# Interface edits in an antibody Fv against a zebrafish DM10 domain

The target was the DM10 domain of EF-hand domain-containing family member C2 from Danio rerio: VSNVLRFVGKMLTDSPVDKERVFIICFYLTDDTIAVFEPPQRNSGVIGGKFLERGRVKKPGQELFKSEMSEYFTAQDLYVGAHLLLNSQPFQLVDADDFTFSYMEQHA

The starting Fv was: VH: QVQLVQSGAEVKKPGASVKVSCKASGYNFTKYWIHWVRQAPGQGLEWMGYIDPKDGETKYNEKFKGKATMTSDTSASTAYMELSSLRSDDTAVYYCARPFLKGTDSLGYWGQGTTVTVSS VL: DIVMTQSPSTLSASVGDRVTITCKASQSIREWYAWYQQKPGKAPKLLISDYGELQSGVPSRFSGSGSGTEFTLTISSLQPDDFATYFCQQNLTDPLTFGQGTKLEIK

Here is the predicted structure of the unmutated complex.
């Protein structure tokens, strides 16, 4: 039902403009998919929008081995501090909502 | 877990002032703006403005400029809103609220509300 | 200011009904909206945010849709706990503005 983990994400980038952008990363527990939204920033001219359409996201390095193992992110792979490659851009998860923190504590 | 606890109900006479407090816990107080929203009896919700506890920067809905003053005390993890020159139409429930995550203004956490009644 | 206009103002319905509440913005807010539920004497509760995202702990019978100037909140099968007042909000531009509310009553 309301089984979505939500994180704040920041791009890992040298771009001064991109360093100020803030993203909400949603992980849907029902099907292990990820969607990414960029909220508008009213004081900076950032328009926002959907950064990544909902879908499964591959872990870094999976393409090198052609693995038949789980090659996609699962809930256990997501935590504050984790790195993801989203729409070909590296991100770090830097915060989460209360439900997400509670979920992580219960499923550690 | 995030919690916003507001000061208790107030009854005031016209012309007085009132200061409502909103004590935050369960998160880093300086990370999130605190919004204030009022609800007059039997009416809808009105956004009054926000304060950034990190530096005290405020933005007010123009309707409430000169009426409301928002401040914060980072050492006490508490936001305040003072209403001046109270009139009977300032009677309302006043809420503090915080976004559910940084970067959005969808308000996921709310105080319980503080009823301010202005009557002679 | 962006004016948010909800319809209907009051909606009478029975348990099990499918209900829809509409919110119209005076100018495009794209997908930057939220829906709140409020019960008497309680603070509003965030149900739906941005792009119709259902908040944690909110039953899946609630859904939000719309883009631009018209948005809907739908409850697919009304339950006794759902009788409340509902507010839409735009969160694209200052001042943030709410719809006037829709009271959902038992028929």
């Amino acid at each position: 039902v309301s089984n979505v983990l939500r994180f704040v994400g920041k791009m890992l980038t040298d771009s001064p403009v991109d360093k100020e952008r803030v993203f909400i990363i949603c992980f849907y527990l029902t099907d292990d998919t990820i969607a990414v939204f960029e909220p508008p920033q009213r004081n900076s001219g950032v328009i926002g929008g959907k950064f990544l359409e909902r879908g499964r996201v591959k872990k870094p390095g999976q393409e090198l081995f052609k693995s038949e193992m789980s090659e996609y992110f699962t809930a256990q792979d997501l935590y504050v501090g984790a790195h993801l490659l989203l729409n070909s851009q590296p991100f770090q998860l830097v915060d989460a909502d209360d439900f997400t923190f509670s979920y992580m504590e219960q499923h550690a | 877990q995030v919690q916003l606890v507001q000061s208790g109900a107030e009854v005031k006479k016209p012309g007085a002032s009132v200061k409502v407090s909103c004590k935050a816990s369960g998160y880093n107080f300086t990370k999130y703006w605190i919004h204030w929203v009022r609800q007059a009896p039997g009416q809808g919700l009105e956004w009054m403005g926000y304060i950034d506890p990190k530096d005290g920067e405020t933005k007010y809905n123009e309707k409430f400029k000169g009426k409301a003053t928002m401040t914060s005390d980072t050492s006490a993890s508490t936001a305040y809103m003072e209403l001046s020159s109270l009139r009977s139409d300032d009677t309302a429930v006043y809420y503090c609220a915080r976004p559910f995550l940084k970067g959005t203004d969808s308000l996921g956490y709310w105080g319980q509300g503080t009823t301010v009644t202005v009557s002679s | 200011d962006i004016v948010m206009t909800q319809s209907p103002s009051t909606l009478s319905a029975s348990v099990g009904d499918r209900v829809t509440i509409t919110c119209k913005a005076s100018q495009s807010i794209r997908e930057w909206y939220a829906w709140y539920q409020q019960k008497p004497g309680k603070a509003p509760k965030l149900l739906i945010s941005d792009y119709g995202e259902l908040q944690s702990g909110v039953p899946s019978r609630f859904s939000g849709s719309g883009s631009g100037t018209e948005f809907t909140l739908t409850i697919s099968s009304l339950q006794p706990d759902d009788f409340a007042t509902y507010f839409c909000q735009q969160n694209l531009t200052d001042p943030l503005t709410f719809g006037q509310g829709t009271k959902l009553e038992i028929k």

Residues are numbered sequentially along each chain. Binder residues carry VH or VL, and all others belong to the target. None of these binders was made or assayed, so all structures and binding effects are predictions.

In the starting model, VH L101 lay against a strand surface around R6, V8 and I24, while VL W32 covered E38 to P40 and the glycines G48 and G49. Charged residues bordered these patches: R42 paired with VH D105 and VL D94, R6 with VL E53, and D95 with VH K31. Each variant was built on and compared with the best design so far, called the baseline.

## 1. VH W33Y, VH Y50Q and VL Y51Q

VH W33 and VH Y50 only grazed R42, whereas VL Y51 lay against F37, G49 and K50 and hydrogen-bonded to the K50 backbone. Predicted affinity rose, and all three edits were kept. VH Q50 formed a hydrogen bond to R42, VH Y33 had no steady contact, and VL Q51 retained only F37. The new bond may have outweighed the lost packing, although no edit was isolated.

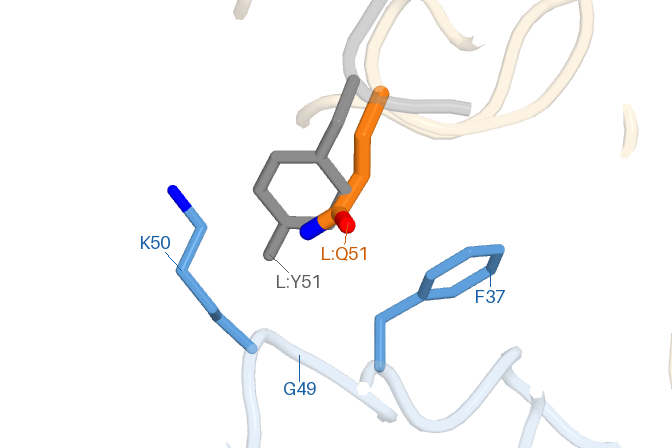
VL Y51Q beside F37, G49 and K50, with the old side chain gray, the new one orange and target residues blue. The close-ups each come from a single predicted structure, whose polar contacts are dashed; the discussion ignores those that don't recur across predictions.

## 2. VH F100W and VH G103F

VH F100 brushed R6, I24 and D97, and VH G103 scarcely reached V22, P39 and P40. The modelled interaction got stronger, making this the baseline. VH W100 packed against R6 and D97, while VH F103 covered V8, V22 and Q41 and bonded to Q41 through its backbone. The larger side chains probably buried surface that had been left open.

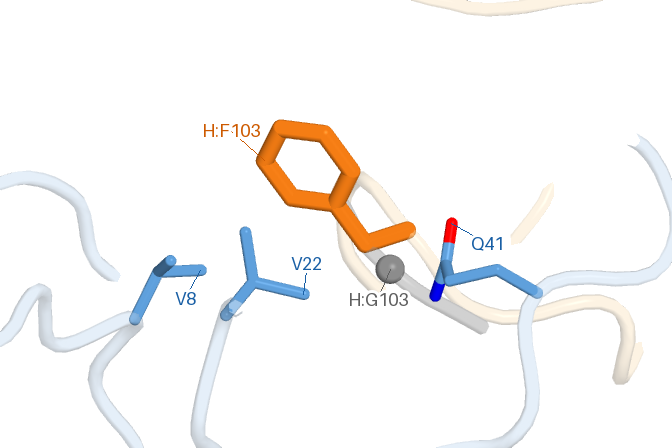
VH G103F with V8, V22 and Q41.

## 3. VH F103Y, VL D50V and VL E53Y

VH F103 contacted V8, V22 and Q41, VL D50 touched F37, and VL E53 held a salt bridge to R6 and a hydrogen bond to Y28. The predicted effect was strongly negative. VL Y53 packed against R6, C26 and F37 but made neither polar link. VH Y103 lost Q41, and VL V50 stayed on F37. Losing the charge partner of R6 was a plausible cause.

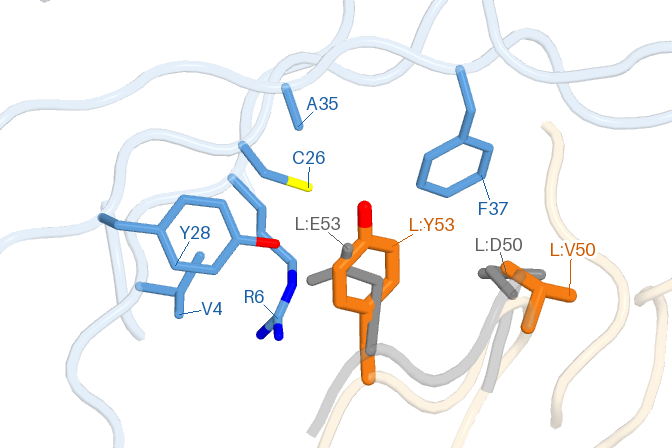
VL E53Y and VL D50V near R6, C26, Y28 and F37.

## 4. VH W100V and VH F103Y

VH W100 rested on R6 and D97, and VH F103 on V8, V22 and Q41. The pair was predicted to be tolerated, and the baseline stood. VH V100 made little contact, while VH Y103 kept V8, V22 and the backbone bond to Q41. Either ring seemed acceptable at VH 103, which pointed to the VL edits as the likelier problem in variant 3.

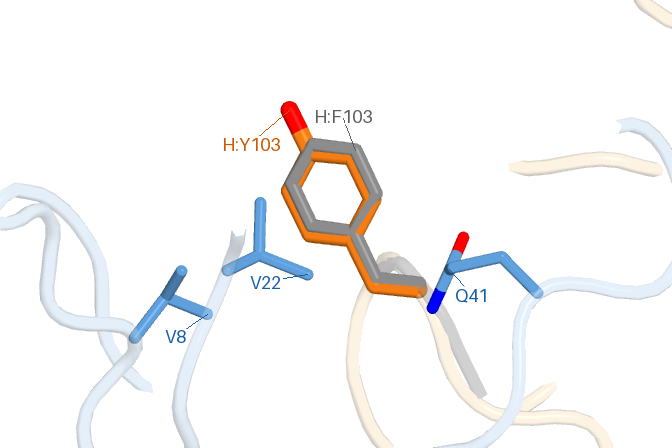
VH F103Y beside V8, V22 and Q41.

## 5. VH K102P, VL R30N and VL Q51N

VH K102 skimmed V8, I24 and D95, VL R30 contacted I47 and the G48 backbone, and VL Q51 touched F37. Predicted affinity hardly moved, and the edits were not kept. VH P102 packed against V8, while both asparagines made little or no contact. Small gains and losses may have cancelled.

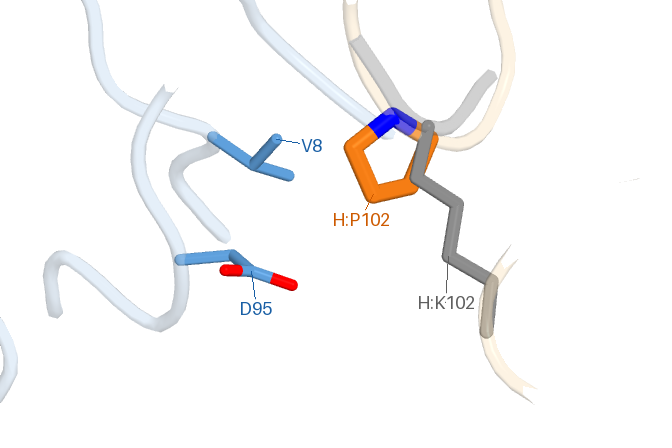
VH K102P with V8 and D95.

## 6. VL E31Q and VL W32Q

VL E31 lay at the edge of G49 and K50. VL W32 spanned F37 to P40, G48 and G49, and bonded to the I47 backbone. Predicted affinity fell sharply. VL Q32 reached only P40, and VL Q31 had no stable partner. Glutamine probably could not replace a broad indole ring lying across prolines and glycines.

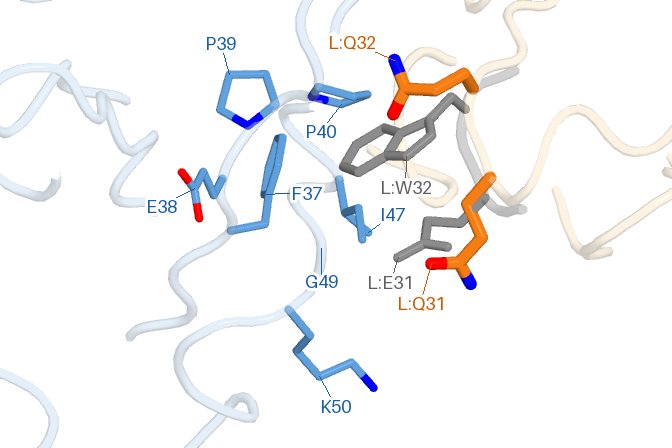
VL W32Q and VL E31Q near F37 to P40, I47, G49 and K50.

## 7. VH L101I and VH F103G

VH L101 sat among V8, I24, A96 and D97, and VH F103 covered V8, V22 and Q41. The combination was predicted to be damaging. VH I101 kept the leucine's contacts and added R6, but VH G103 merely brushed P39 and P40. Uncovering the two target valines was the likelier cost.

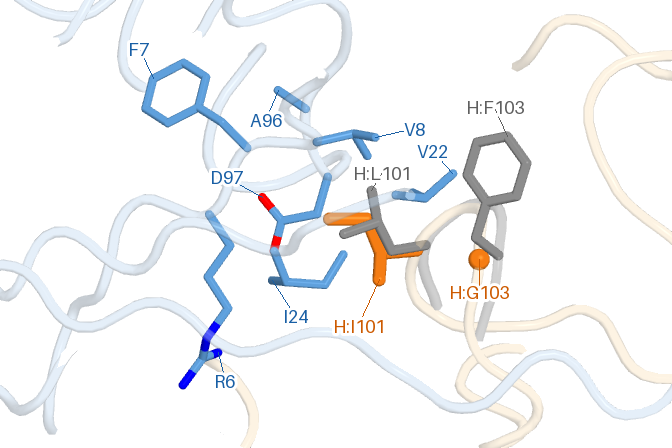
VH L101I and VH F103G with R6, V8, V22, I24, A96 and D97.

## 8. VH F103G and VL R30G

The ring of VH F103 lay on V8, V22 and Q41, while VL R30 engaged I47 and G48. The modelled interaction got weaker. Neither glycine kept those contacts, and salt bridges to D95 and D98 disappeared elsewhere. Together with variant 7, this suggested that the ring mattered, although it was never removed alone.

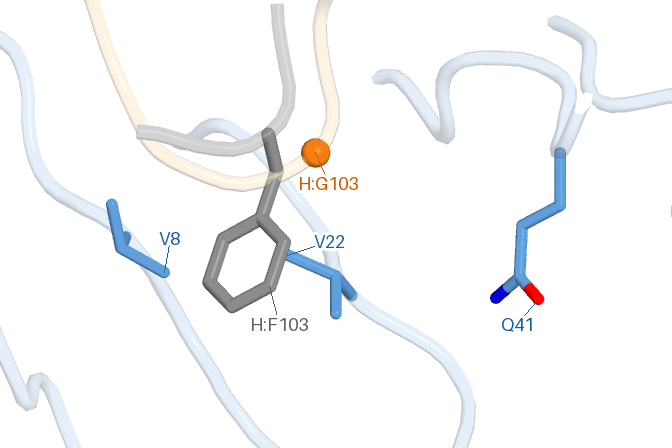
VH G103 in place of VH F103, beside V8, V22 and Q41.

## 9. VH K59E and VL R30W

VH K59 hydrogen-bonded to N43 but sat near the like-charged R42, and VL R30 contacted I47 and the G48 backbone. The predicted effect was negative. VH E59 kept the N43 bond and gained a salt bridge to R42, while VL W30 held only I47. The lost G48 bond, along with losses elsewhere at Q41, F37 and R42, may have outweighed the better charge match.

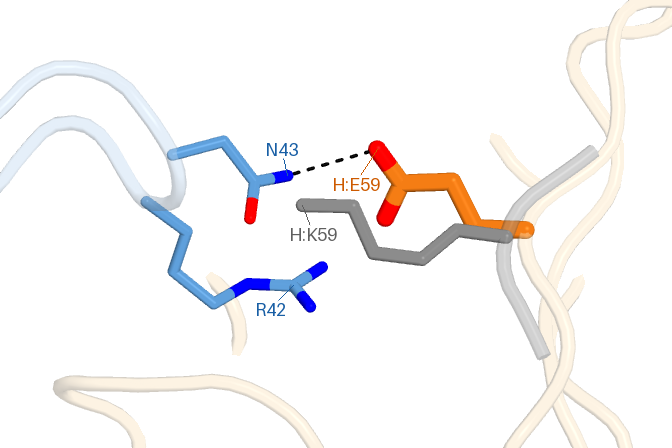
VH K59E with R42 and N43.

## 10. VH D105W, VL W32Y and VL Q51L

VH D105 formed a salt bridge with R42, VL W32 covered the proline and glycine patch, and VL Q51 touched F37. This variant was predicted to be severely damaging. VH W105 packed against R42 without pairing its charge, and VL L51 reached F37 and K50. VL Y32 bonded to the E38, I47 and G49 backbones but packed only against P40 and I47. Extra hydrogen bonds apparently did not offset the combined losses.

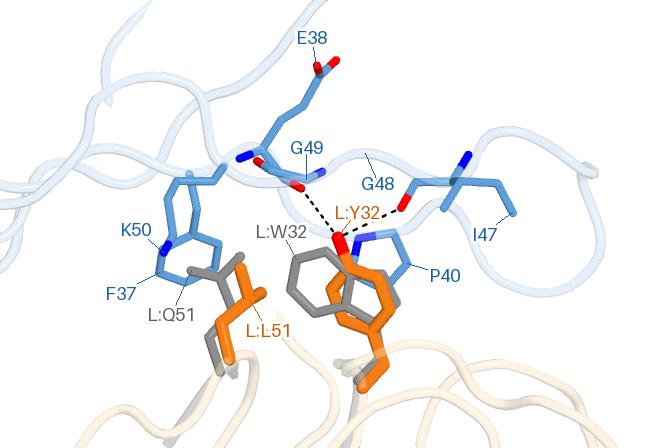
VL W32Y and VL Q51L near F37, E38, P40 and I47 to K50.

## 11. VH K59Y and VL E31T

VH K59 bonded to N43 close to R42, and VL E31 grazed G49 and K50. Predicted affinity fell. VH Y59 lay against N43 without a hydrogen bond, and VL T31 made no steady contact. Relieving the charge repulsion seemed insufficient, but the cost could not be assigned to either edit.

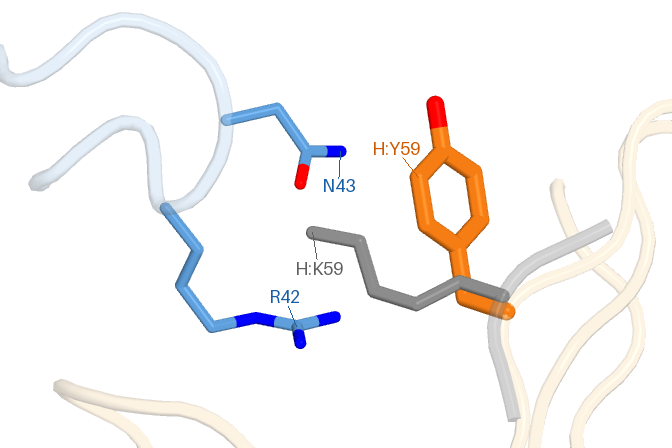
VH K59Y beside R42 and N43.

## 12. VL W32F and VL Q51V

VL W32 covered F37 to P40, G48 and G49 and bonded to the I47 backbone, with VL Q51 also on F37. The modelled interaction weakened. VL V51 touched F37 and K50, while VL F32 retained only P40, G48 and G49. Phenylalanine is smaller than tryptophan and lacks its ring NH, so aromatic character alone was probably not enough.

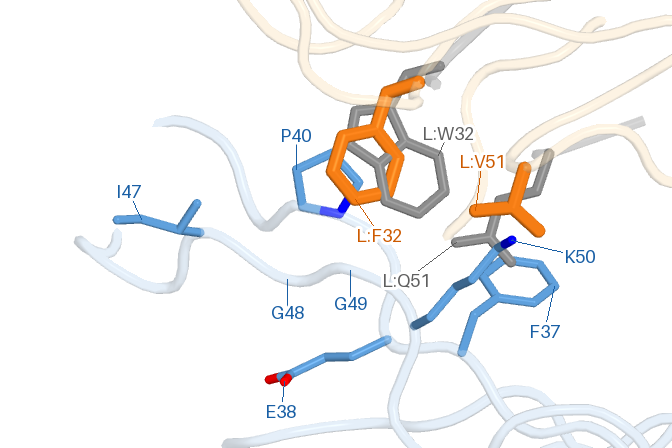
VL W32F and VL Q51V with F37, E38, P40 and I47 to K50.

## 13. VH L101I and VL Q55M

VH L101 contacted V8, I24, A96 and D97, while VL Q55 scarcely met S2 and R6. The predicted effect was positive, and both edits entered the baseline. VH I101 added R6 and F7, and nearby VH T104 settled against I24 and P39. VL M55 remained peripheral. The branching of isoleucine may have suited the strand surface, but methionine could also have contributed.

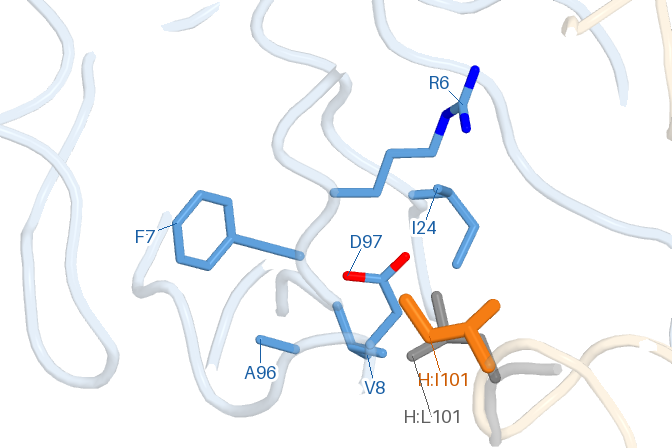
VH L101I among R6, F7, V8, I24, A96 and D97.

## 14. VL E31D and VL M55Q

Both old residues made only marginal contact, VL E31 with G49 and K50, and VL M55 with S2 and R6. Predicted affinity dropped. VL D31 had no steady partner, and VL Q55 stayed marginal. Elsewhere, VL S56 lost its bond to the V4 backbone and VH D105 its packing against R42. The edited residues' own contacts did not explain the result.

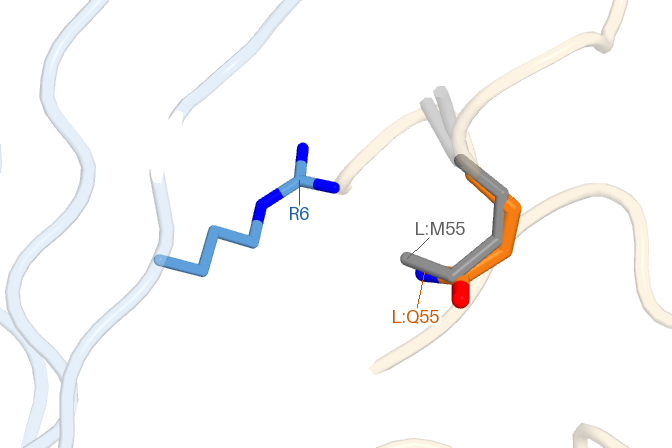
VL M55Q beside R6.

## 15. VH K102A, VH D105Y and VL R30N

VH K102 skimmed V8, I24 and D95, VH D105 paired with R42, and VL R30 engaged I47 and G48. The edits were predicted to be tolerated but were not carried forward. VH Y105 packed against R42, while VH A102 and VL N30 made only faint contact. An aromatic ring against arginine may have stood in for the salt bridge.

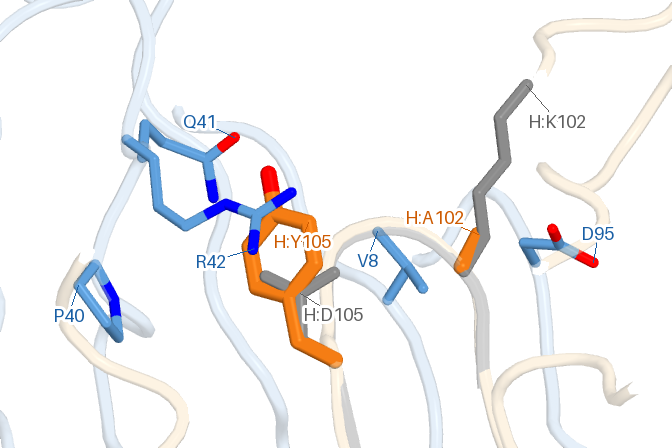
VH D105Y and VH K102A with V8, P40, Q41, R42 and D95.

## 16. VH K31Q and VH D105W

VH K31 and VH D105 formed salt bridges with D95 and R42, respectively. The predicted effect was neutral, leaving the baseline in place. VH Q31 lost contact, while VH W105 lay against R42 and bonded to the P40 backbone. Neither bridge appeared essential, which made the VL edits the likelier source of damage in variant 10.

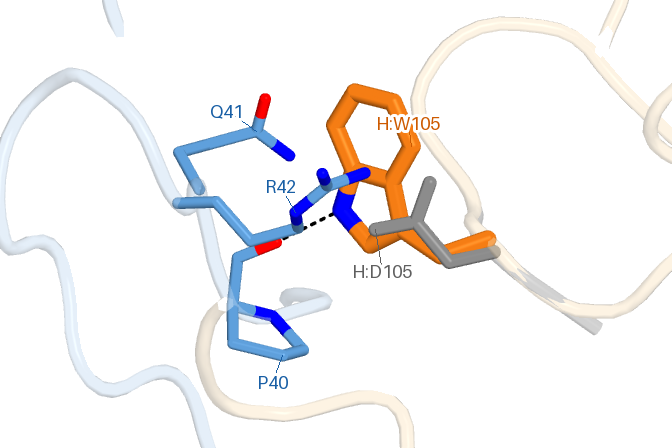
VH D105W near P40, Q41 and R42.

## 17. VH Y32F and VH Y109K

VH Y32 brushed A96 and D98, and VH Y109 rested against D98. The pair was predicted to be advantageous and became part of the baseline. VH F32 had no steady contact and VH K109 only grazed D98, while VH Y33 gained a hydrogen bond to N43. A positive charge near the acidic stretch of the target may have helped, but direct contacts offered little explanation.

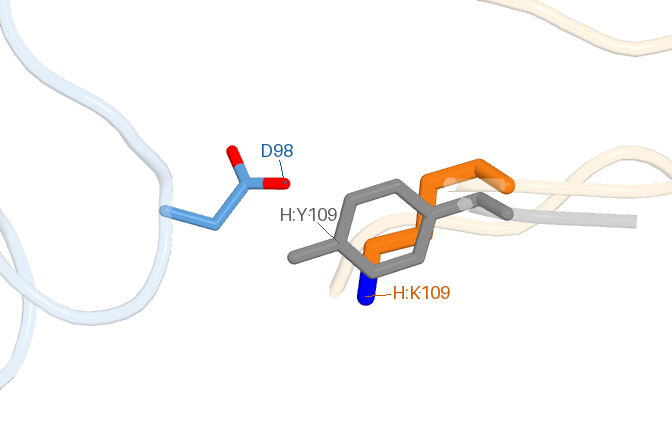
VH Y109K beside D98.

## 18. VH I101L and VL Q51Y

VH I101 contacted R6 to V8, I24, A96 and D97, and VL Q51 touched F37. The modelled interaction was about as strong as before, and the baseline was retained. VH L101 gave up R6 and F7, while VL Y51 regained G49 and K50. The two reversions may have offset each other, or each may have mattered little.

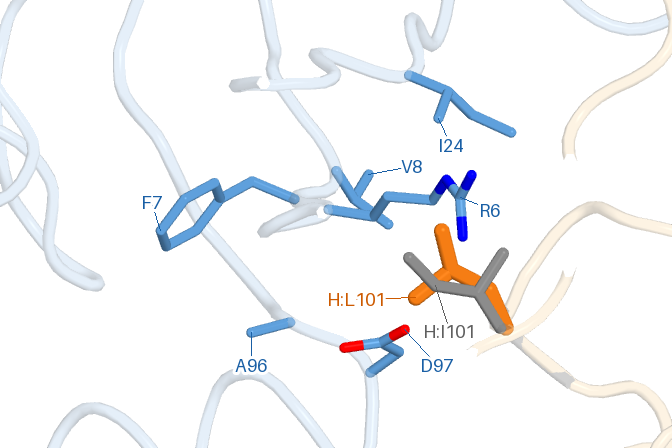
VH I101L with R6, F7, V8, I24, A96 and D97.

## 19. VL W32D and VL Q51D

VL W32 covered F37, P39, P40, G48 and G49 and bonded to the I47 backbone, while VL Q51 touched F37. Predicted affinity fell. VL D51 formed a salt bridge with K50, but VL D32 kept only P40. The new charge pair probably could not repay the loss of the indole surface.

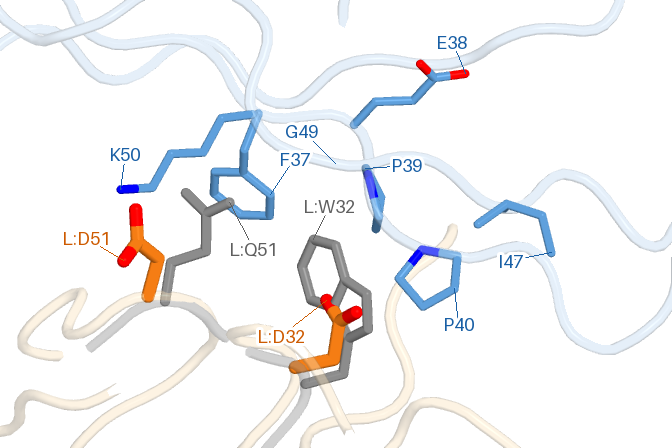
VL W32D and VL Q51D near F37 to P40, I47, G49 and K50.

## Final design

The best design was variant 17, with a predicted affinity far above that of the starting Fv. It carried VH Y32F, VH W33Y, VH Y50Q, VH F100W, VH L101I, VH G103F, VH Y109K, VL Y51Q and VL Q55M.

Its sequence was: VH: QVQLVQSGAEVKKPGASVKVSCKASGYNFTKFYIHWVRQAPGQGLEWMGQIDPKDGETKYNEKFKGKATMTSDTSASTAYMELSSLRSDDTAVYYCARPWIKFTDSLGKWGQGTTVTVSS VL: DIVMTQSPSTLSASVGDRVTITCKASQSIREWYAWYQQKPGKAPKLLISDQGELMSGVPSRFSGSGSGTEFTLTISSLQPDDFATYFCQQNLTDPLTFGQGTKLEIK

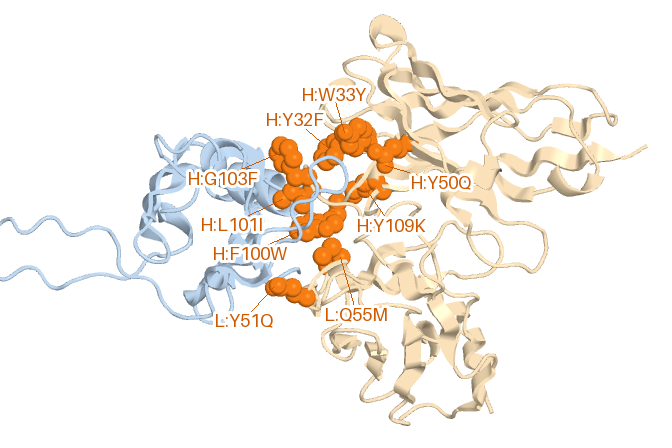
The whole final complex, with the target pale blue, the binder pale orange and side chains that differ from the start as orange spheres.

## What the predictions favored

Edits always came in groups, so preferences at single positions remain inferences. The predictions most consistently favored tryptophan at VL 32, spread over P39, P40, G48 and G49. Every variant that replaced it fared worse, even with another aromatic. On the strand surface, they favored isoleucine or leucine at VH 101 against V8 and I24, and phenylalanine or tyrosine at VH 103 over V8 and V22. Tryptophan at VH 100 added packing but appeared replaceable.

Around this core, the favored designs kept an acid at VL 53 facing R6, glutamine at VH 50 bonding to R42, and lysine at VH 59 bonding to N43. R42 accepted either aspartate or a large aromatic at VH 105. Variants that replaced VL E31 all fared worse, for reasons its contacts did not reveal.

The predictions argued against shrinking VL W32, placing glycine at VH 103, or making both VL D50 and VL E53 uncharged. They favored preserving broad nonpolar coverage over exchanging it for new salt bridges or hydrogen bonds.